The target was a VapC family toxin from Nitrososphaerales, part of a type II toxin-antitoxin system.

Target sequence: MEMTSVADTRLLLTLQFPPDDVVKRNIQTFIQKEMADGIILPSIVLSEFLKIAGSRIGVQAVTRTINVLKERGMKVRSIDEVLALEAGKLLIQHTYVPFADALIASFVSTKAAEYVLSDDPHFKILGIKIRWI

Starting antibody Fv: VH: EVQLVQSGAEVKKPGESLKISCKGSGYTFTDYFIGWVRQMPGKGLEWMGFISPETSNTNYAPSFQGQVTISADKSISTAYLQWSSLKASDTAMYYCAREYFTYESTRLDSWGQGTLVTVSS VL: DIQMTQSPSSLSASVGDRVTITCRASQSISSYLAWYQQKPGKAPKLLIYAASSLQSGVPSRFSGSGSGTDFTLTISSLQPEDFATYYCQQSNNLPFTFGQGTKVEIK

Modelled complex:
Amino acid sequence: MEMTSVADTRLLLTLQFPPDDVVKRNIQTFIQKEMADGIILPSIVLSEFLKIAGSRIGVQAVTRTINVLKERGMKVRSIDEVLALEAGKLLIQHTYVPFADALIASFVSTKAAEYVLSDDPHFKILGIKIRWI
Amino acid sequence: EVQLVQSGAEVKKPGESLKISCKGSGYTFTDYFIGWVRQMPGKGLEWMGFISPETSNTNYAPSFQGQVTISADKSISTAYLQWSSLKASDTAMYYCAREYFTYESTRLDSWGQGTLVTVSS
Amino acid sequence: DIQMTQSPSSLSASVGDRVTITCRASQSISSYLAWYQQKPGKAPKLLIYAASSLQSGVPSRFSGSGSGTDFTLTISSLQPEDFATYYCQQSNNLPFTFGQGTKVEIK
Repeated sequence: MEMTSVADTRLLLTLQFPPDDVVKRNIQTFIQKEMADGIILPSIVLSEFLKIAGSRIGVQAVTRTINVLKERGMKVRSIDEVLALEAGKLLIQHTYVPFADALIASFVSTKAAEYVLSDDPHFKILGIKIRWI
Repeated sequence: EVQLVQSGAEVKKPGESLKISCKGSGYTFTDYFIGWVRQMPGKGLEWMGFISPETSNTNYAPSFQGQVTISADKSISTAYLQWSSLKASDTAMYYCAREYFTYESTRLDSWGQGTLVTVSS
Repeated sequence: DIQMTQSPSSLSASVGDRVTITCRASQSISSYLAWYQQKPGKAPKLLIYAASSLQSGVPSRFSGSGSGTDFTLTISSLQPEDFATYYCQQSNNLPFTFGQGTKVEIK
């Protein structure tokens, strides 16, 4: 039974900018546990993380963080035609959900992953299983 | 106790350079950003920009881009705001503040006492 | 730039009154709003962040509400030490613009 998860941008932002030391430790432990079953890192998540974190700590620092996550075992996946079309289908009935969230959710709805690693309620609105710390 | 202590008031003439400082203590300086806020006499607050002391990354409000330089020396827990050529319109109170960015919010949770800069001929 | 508009620009109220101040954003800022208090001759002080979260050490008579474009700061029972100017600030988009301020005077 494959328990592969897919990362939301929220996961990377929480790792980089935790609100306190408790969350800092919990997010690190959470990622370590989820890495054992594999974590998909969608290419759109790289773009969102770079935009948000890069404005704060700079592009070079963000690129180093991304490379460390890849070296630790996160698998970057492109948004192909199947995933793109599925994201479009998800949005027909949920037009207010952000497009990036639908692209991430499509990994679960196409069975490439079992869960999204996030606390964002948009995934529940789409009927997508989530896990969080 | 978190403290931000700013350098003293300045009286300057147009065309002169100036560098004012903001020293942080009571916390890990590189874990937070330092923002700068201008308040012209009798006016409201204007966000000028911030620096990440850890990475030296800066971001400026468009009206301040190219008008001032924000920098930091993390080895002495100090941020700076600098003008290469002051104008009379730079007369204002300047605050530094610790900018706390999390995935939930951004806020200026601790403020320096302010540095009054007066530029007159 | 996101423009933040506060209402009213000034108000007078008596000790014990409920005071409300509004802040309107020119576009949605979700809940990325903070409220600050500034007394004459002093640095601003953070009161509320994330629209409704009370900063540590701030009296419980202060509360914030709203999301999207319309936000409210409420002082449930005005005290003499609440004479000040209040500012909202959005942090959804750079630059992190402030409202123009609301001056609260005690009658």

The site combined a helix end, around Arg56 and Ile57, with a loop carrying Phe17 and Pro19. Residues are numbered sequentially along each chain; the antibody's are marked VH or VL, and the rest are the target's. All structures and changes in binding were computed, not measured.

## Trial 1

The mutations were VH tyrosine 100 to glutamate and phenylalanine 101 to arginine, with VL leucine 94 to valine and phenylalanine 96 to proline. VH Tyr100 had hydrogen-bonded to the Pro19 backbone, VH Phe101 lay against Phe17 and Arg56, VL Leu94 grazed Ser55, and VL Phe96 met Arg56. This sequence was predicted to bind far more loosely. No reliable pose emerged; stripping aromatic rings from around Arg56 and adding a like charge may have contributed.

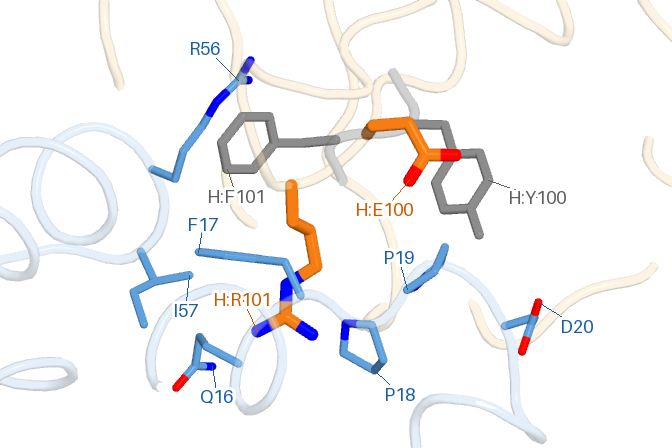
VH tyrosine 100 to glutamate and phenylalanine 101 to arginine, overlaid on the earlier pose, with old side chains gray, new ones orange, and target residues including Phe17, Pro19 and Arg56 blue. In every panel, a dashed line is a polar contact in that particular model; a bond that most other predictions lack is treated as absent in the text.

## Trial 2

VH tyrosine 100 to asparagine was tried alone, replacing the side chain beside Pro19. Predicted affinity fell far below that of the starting design. The complex could not be modelled with confidence, suggesting that in this sequence the tyrosine helped seat the loop.

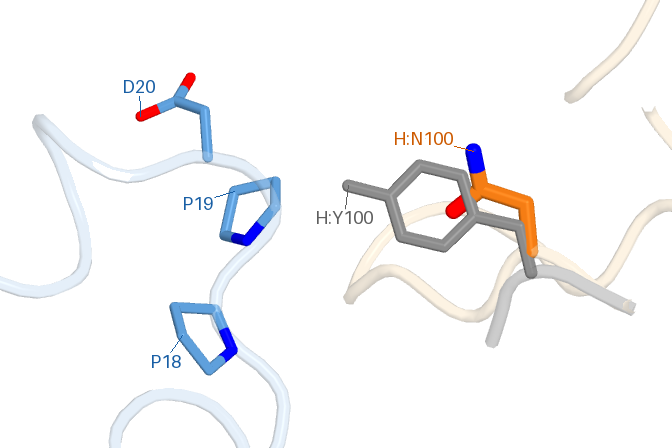
VH tyrosine 100 to asparagine, overlaid on the earlier pose near Pro18, Pro19 and Asp20.

## Trial 3

VH glutamate 99 to aspartate shortened the acid that formed a salt bridge with Arg56. The modelled hold on the target tightened, and this became the working design. The bridge survived; perhaps the shorter side chain fitted better, though the contacts showed no clear cause.

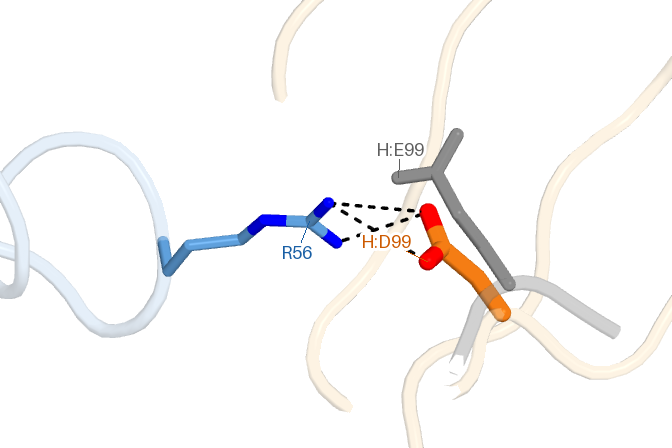
VH glutamate 99 to aspartate, with Arg56.

## Trial 4

VH threonine 55 to methionine replaced a residue that touched Ile57 and hydrogen-bonded to its backbone. It left the antibody a much weaker predicted binder. Methionine still touched Ile57 but lost the hydrogen bond, so a longer, greasier side chain was apparently no substitute for threonine's compact shape and hydroxyl.

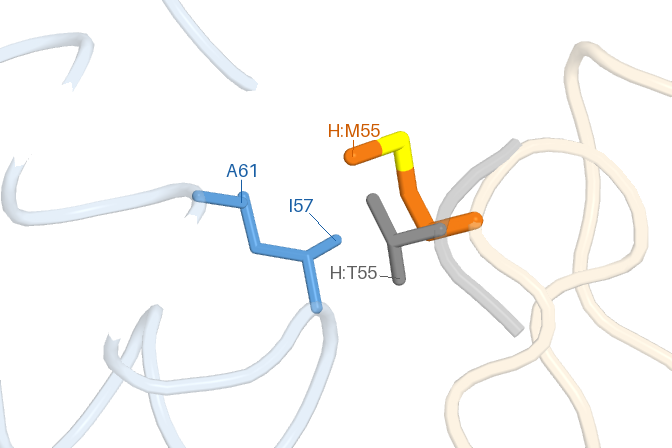
VH threonine 55 to methionine, with Ile57 and Ala61.

## Trial 5

VH arginine 107 to tyrosine altered a CDR-H3 residue with no consistent target contact. The variant was expected to bind more loosely than the working design. Tyrosine made no lasting contact either, leaving the loss unexplained.

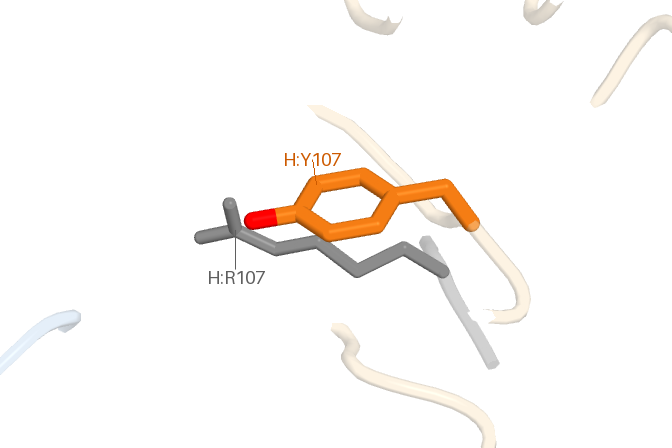
VH arginine 107 to tyrosine, with no target residue near enough to draw.

## Trial 6

VH phenylalanine 33 to tyrosine added a hydroxyl to a ring nestled among Phe17, Arg56 and Ile57. Computed affinity dropped far below the working design's. There was no dependable pose, plausibly because this snug spot could not accommodate an extra polar group.

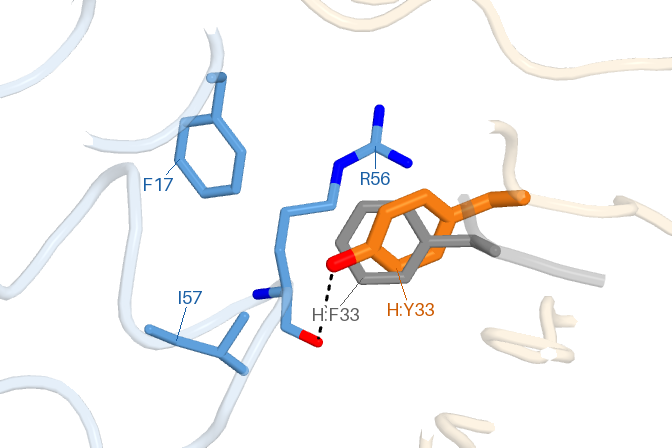
VH phenylalanine 33 to tyrosine, with Phe17, Arg56 and Ile57.

## Trial 7

VH aspartate 99 to glutamate came with VH glutamate 104 to arginine, VH serine 105 to glycine and VL leucine 94 to glutamate. VH Asp99 had paired with Arg56, VL Leu94 brushed Ser55, and the other two made no regular contact. The predicted grip was tighter, and all four mutations entered the working design.

VH Glu99 kept the salt bridge, and VL Glu94 formed another to the same arginine. VH Tyr100 gained a hydrogen bond to the Asp20 backbone, while VH Thr106 lost its bond to Arg56. Offering that positive charge an acid from each chain probably helped, but no mutation's contribution was isolated.

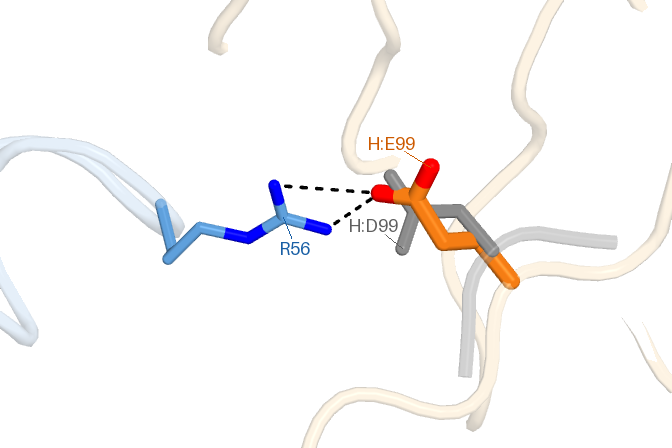
VH aspartate 99 to glutamate, with Arg56.

## Trial 8

VH phenylalanine 50 to tyrosine modified another ring resting against Arg56. The result was a far weaker binder in the prediction. No trustworthy pose was found; as at VH position 33, the hydroxyl may have been crowded or buried without a partner.

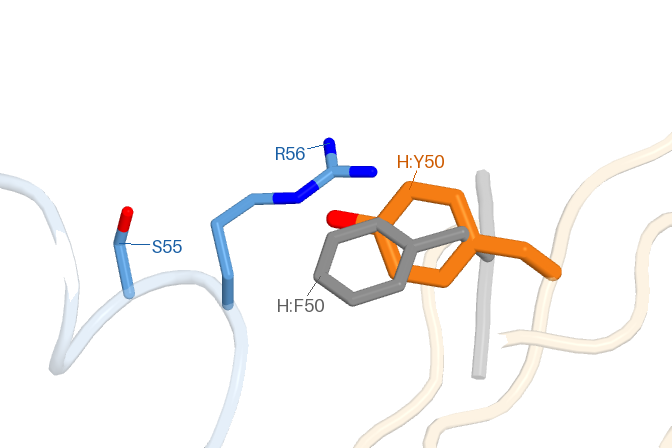
VH phenylalanine 50 to tyrosine, with Ser55 and Arg56.

## Trial 9

The VH mutations were phenylalanine 50 to isoleucine, phenylalanine 101 to serine and tyrosine 103 to histidine. The first ring had touched Arg56, the second Phe17, Ile52 and Arg56, and the third Arg10, Thr14 and Pro19. This sequence was modelled as binding much more loosely. Its placement was uncertain, perhaps because so much aromatic surface went at once.

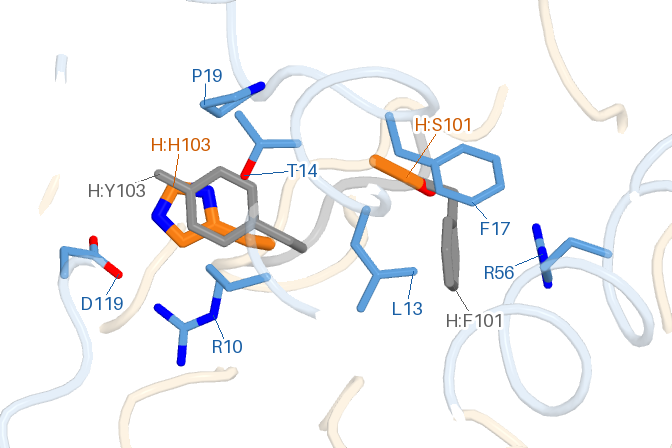
VH phenylalanine 101 to serine and tyrosine 103 to histidine, overlaid on the earlier pose near Arg10, Phe17, Pro19 and Arg56.

## Trial 10

VH phenylalanine 33 to aspartate put an acid where the ring had met Phe17, Arg56 and Ile57. Expected affinity stood far below that of the working design. The aspartate did form a salt bridge with Arg56, but the pose shifted: VH Phe50 left Arg56, and VH Thr55 lost both its packing and its hydrogen bond with Ile57. Another charge pair seemingly could not replace the ring's fit.

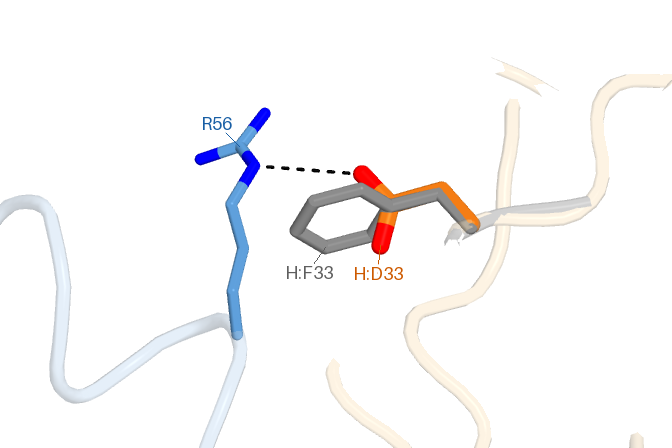
VH phenylalanine 33 to aspartate, with Arg56 and the old binder overlaid on the new pose.

## Trial 11

VH aspartate 31 to asparagine, asparagine 57 to histidine and arginine 104 to glutamate accompanied VL phenylalanine 96 to leucine. VH Asn57 had hydrogen-bonded to the Ser55 and Arg56 backbone and lain along Arg56 to Gly58. VL Phe96 skimmed Arg56, and the others had no stable contact. The computed hold loosened. Histidine kept the packing and the Ser55 bond but lost the Arg56 bond, and leucine made no lasting contact; either loss could have mattered.

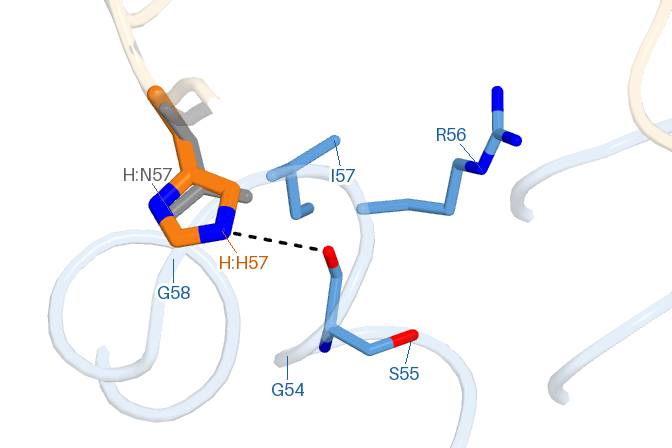
VH asparagine 57 to histidine, with Ser55, Arg56, Ile57 and Gly58.

## Trial 12

VH phenylalanine 33 to tyrosine and threonine 102 to valine were combined with VL glutamate 94 to tyrosine and phenylalanine 96 to tryptophan. VH Phe33 had contacted Phe17, Arg56 and Ile57, VH Thr102 touched Pro19, VL Glu94 paired with Arg56, and VL Phe96 grazed it. Together they left a much weaker predicted binder, without a credible pose. VH Tyr33, already costly alone, may have sufficed, although a salt-bridging acid was also removed.

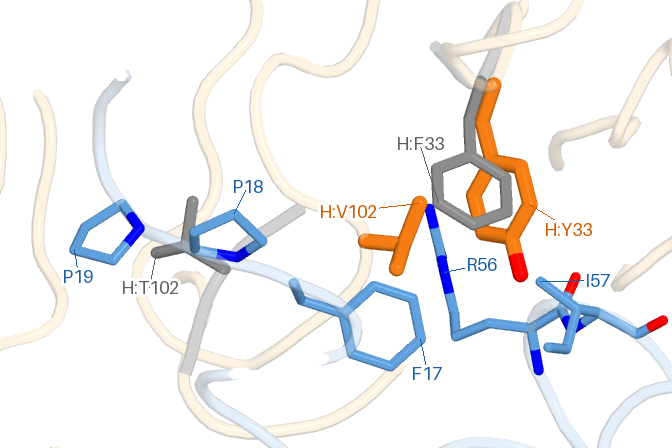
VH phenylalanine 33 to tyrosine and threonine 102 to valine, overlaid on the earlier pose near Phe17, Pro19, Arg56 and Ile57.

## Trial 13

The VH mutations were phenylalanine 33 to leucine, threonine 55 to serine, tyrosine 100 to phenylalanine and phenylalanine 101 to tyrosine. The phenylalanines had both met Phe17 and Arg56, VH Thr55 held Ile57, and VH Tyr100 hydrogen-bonded to the backbone from Pro18 to Asp20. The variant was predicted to bind far more loosely and could not be reliably placed. Each swap was conservative, but together they probably disturbed both packing and hydrogen bonding.

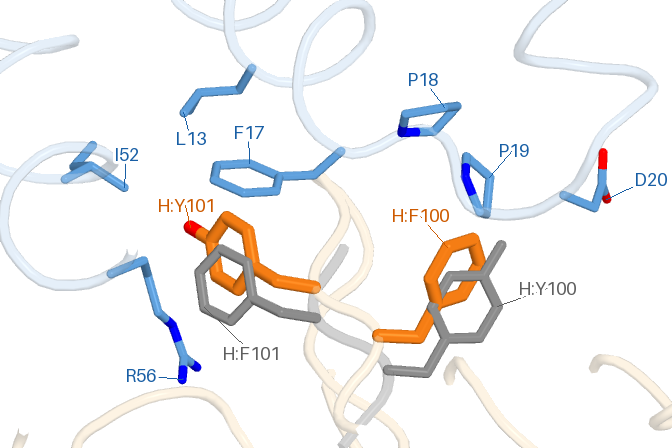
VH tyrosine 100 to phenylalanine and phenylalanine 101 to tyrosine, with Phe17, Pro19, Asp20 and Arg56.

## Trial 14

VH tyrosine 100 to asparagine and arginine 107 to tyrosine were joined by VL asparagine 92 to isoleucine. VH Tyr100 had lain on Pro19 and bonded to the surrounding backbone, VH Arg107 just reached Pro19, and VL Asn92 had no consistent contact. Predicted affinity rose above that of the working design, and all three were kept.

VH Asn100 retained the packing and backbone bond at Pro19, VH Tyr107 grazed it, and VL Ile92 made no lasting contact. VH Tyr32 gained a hydrogen bond to the Pro19 backbone, and VH Asp31 a salt bridge with Lys24, albeit near the like-charged Asp21. Contacts from VH Asn57 to Gly58, VH Thr102 to Pro19 and VH Tyr103 to Thr14 disappeared. Both VH mutations had been unfavorable alone in earlier backgrounds, so their effect apparently depended on context, perhaps through a rearrangement that engaged CDR-H1.

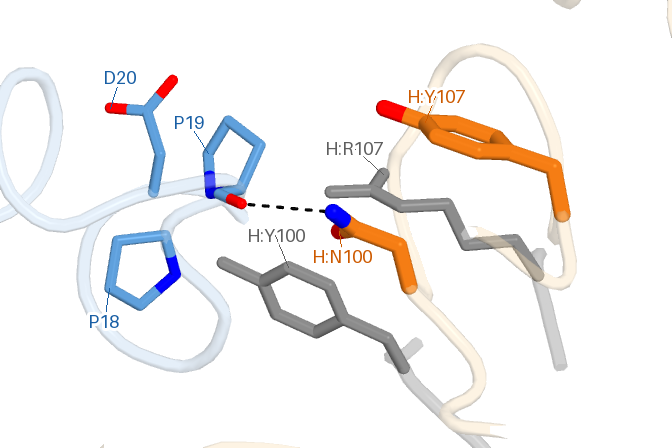
VH tyrosine 100 to asparagine and arginine 107 to tyrosine, with Pro18, Pro19 and Asp20.

## Trial 15

The VH mutations were threonine 55 to arginine, asparagine 100 to serine and tyrosine 107 to phenylalanine. The first two residues had hydrogen-bonded to the backbone of Ile57 and Pro19, respectively, and the third brushed Pro19. The modelled hold became far looser, with no convincing pose. A long, charged side chain in threonine's place was one plausible cause.

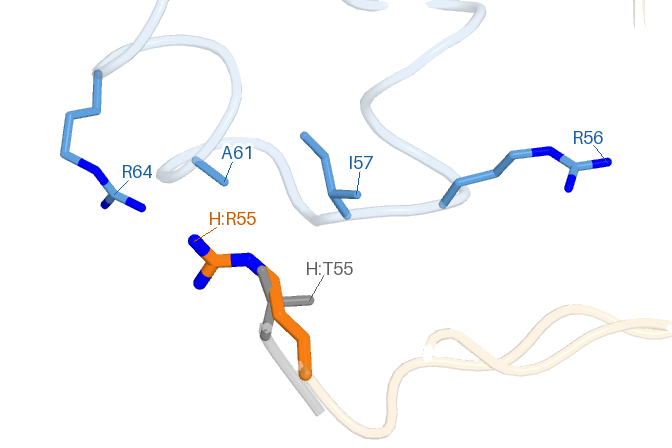
VH threonine 55 to arginine, with Arg56, Ile57, Ala61 and Arg64.

## Trial 16

VH phenylalanine 33 to tryptophan came with VH threonine 55 to valine, asparagine 100 to tyrosine and tyrosine 103 to tryptophan. The old residues had contacted, in order, the Phe17, Arg56 and Ile57 cluster; Ile57; Pro19; and Arg10 and Asp119, hydrogen-bonding to the last. The antibody became a far weaker predicted binder, with no secure placement. Bulkier rings and the missing threonine hydroxyl could each have contributed.

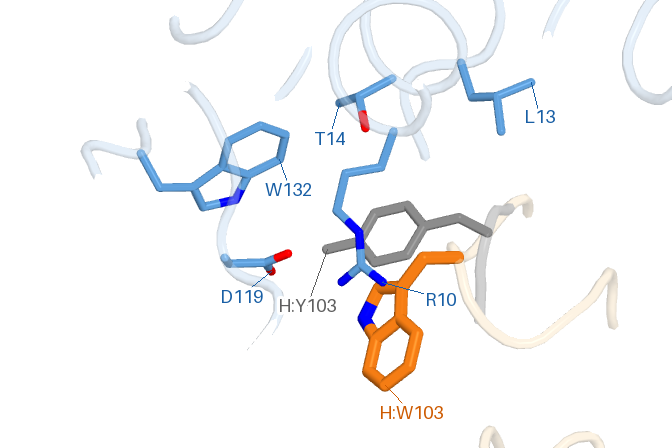
VH tyrosine 103 to tryptophan, overlaid on the earlier pose near Arg10, Asp119 and Trp132.

## The design and its site

The best design came from trial 14, with a confidently modelled interface and far stronger predicted binding than the start. It carried VH Asn100, Arg104, Gly105 and Tyr107, and VL Ile92 and Glu94.

Final sequence: VH: EVQLVQSGAEVKKPGESLKISCKGSGYTFTDYFIGWVRQMPGKGLEWMGFISPETSNTNYAPSFQGQVTISADKSISTAYLQWSSLKASDTAMYYCARENFTYRGTYLDSWGQGTLVTVSS VL: DIQMTQSPSSLSASVGDRVTITCRASQSISSYLAWYQQKPGKAPKLLIYAASSLQSGVPSRFSGSGSGTDFTLTISSLQPEDFATYYCQQSINEPFTFGQGTKVEIK

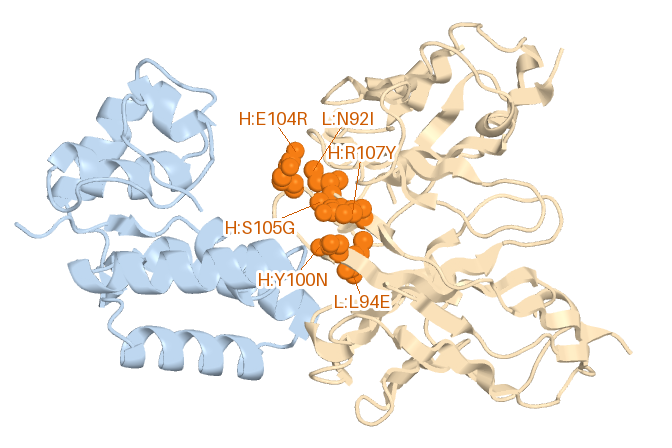
The final complex, with the target pale blue, the binder pale orange and side chains differing from the start as orange spheres.

The predictions favored enclosing Arg56 with phenylalanines at VH 33, 50 and 101 and VL 96, and with acids at VH 99 and VL 94. Either acid served at VH 99. Compact polar residues, VH Thr55 and Asn57, suited the backbone from Ser55 to Ile57. At Pro19, the models favored packing plus backbone hydrogen bonds, supplied by VH Tyr32 and, depending on context, tyrosine or asparagine at VH 100. VH Tyr103 covered Arg10 and Asp119, though it was never tested alone.

They disfavored adding a hydroxyl at VH 33 or 50, trading the VH 33 ring for an acid, and putting a long side chain at VH 55. Every variant that altered one of the phenylalanines around Arg56 was predicted to bind less well.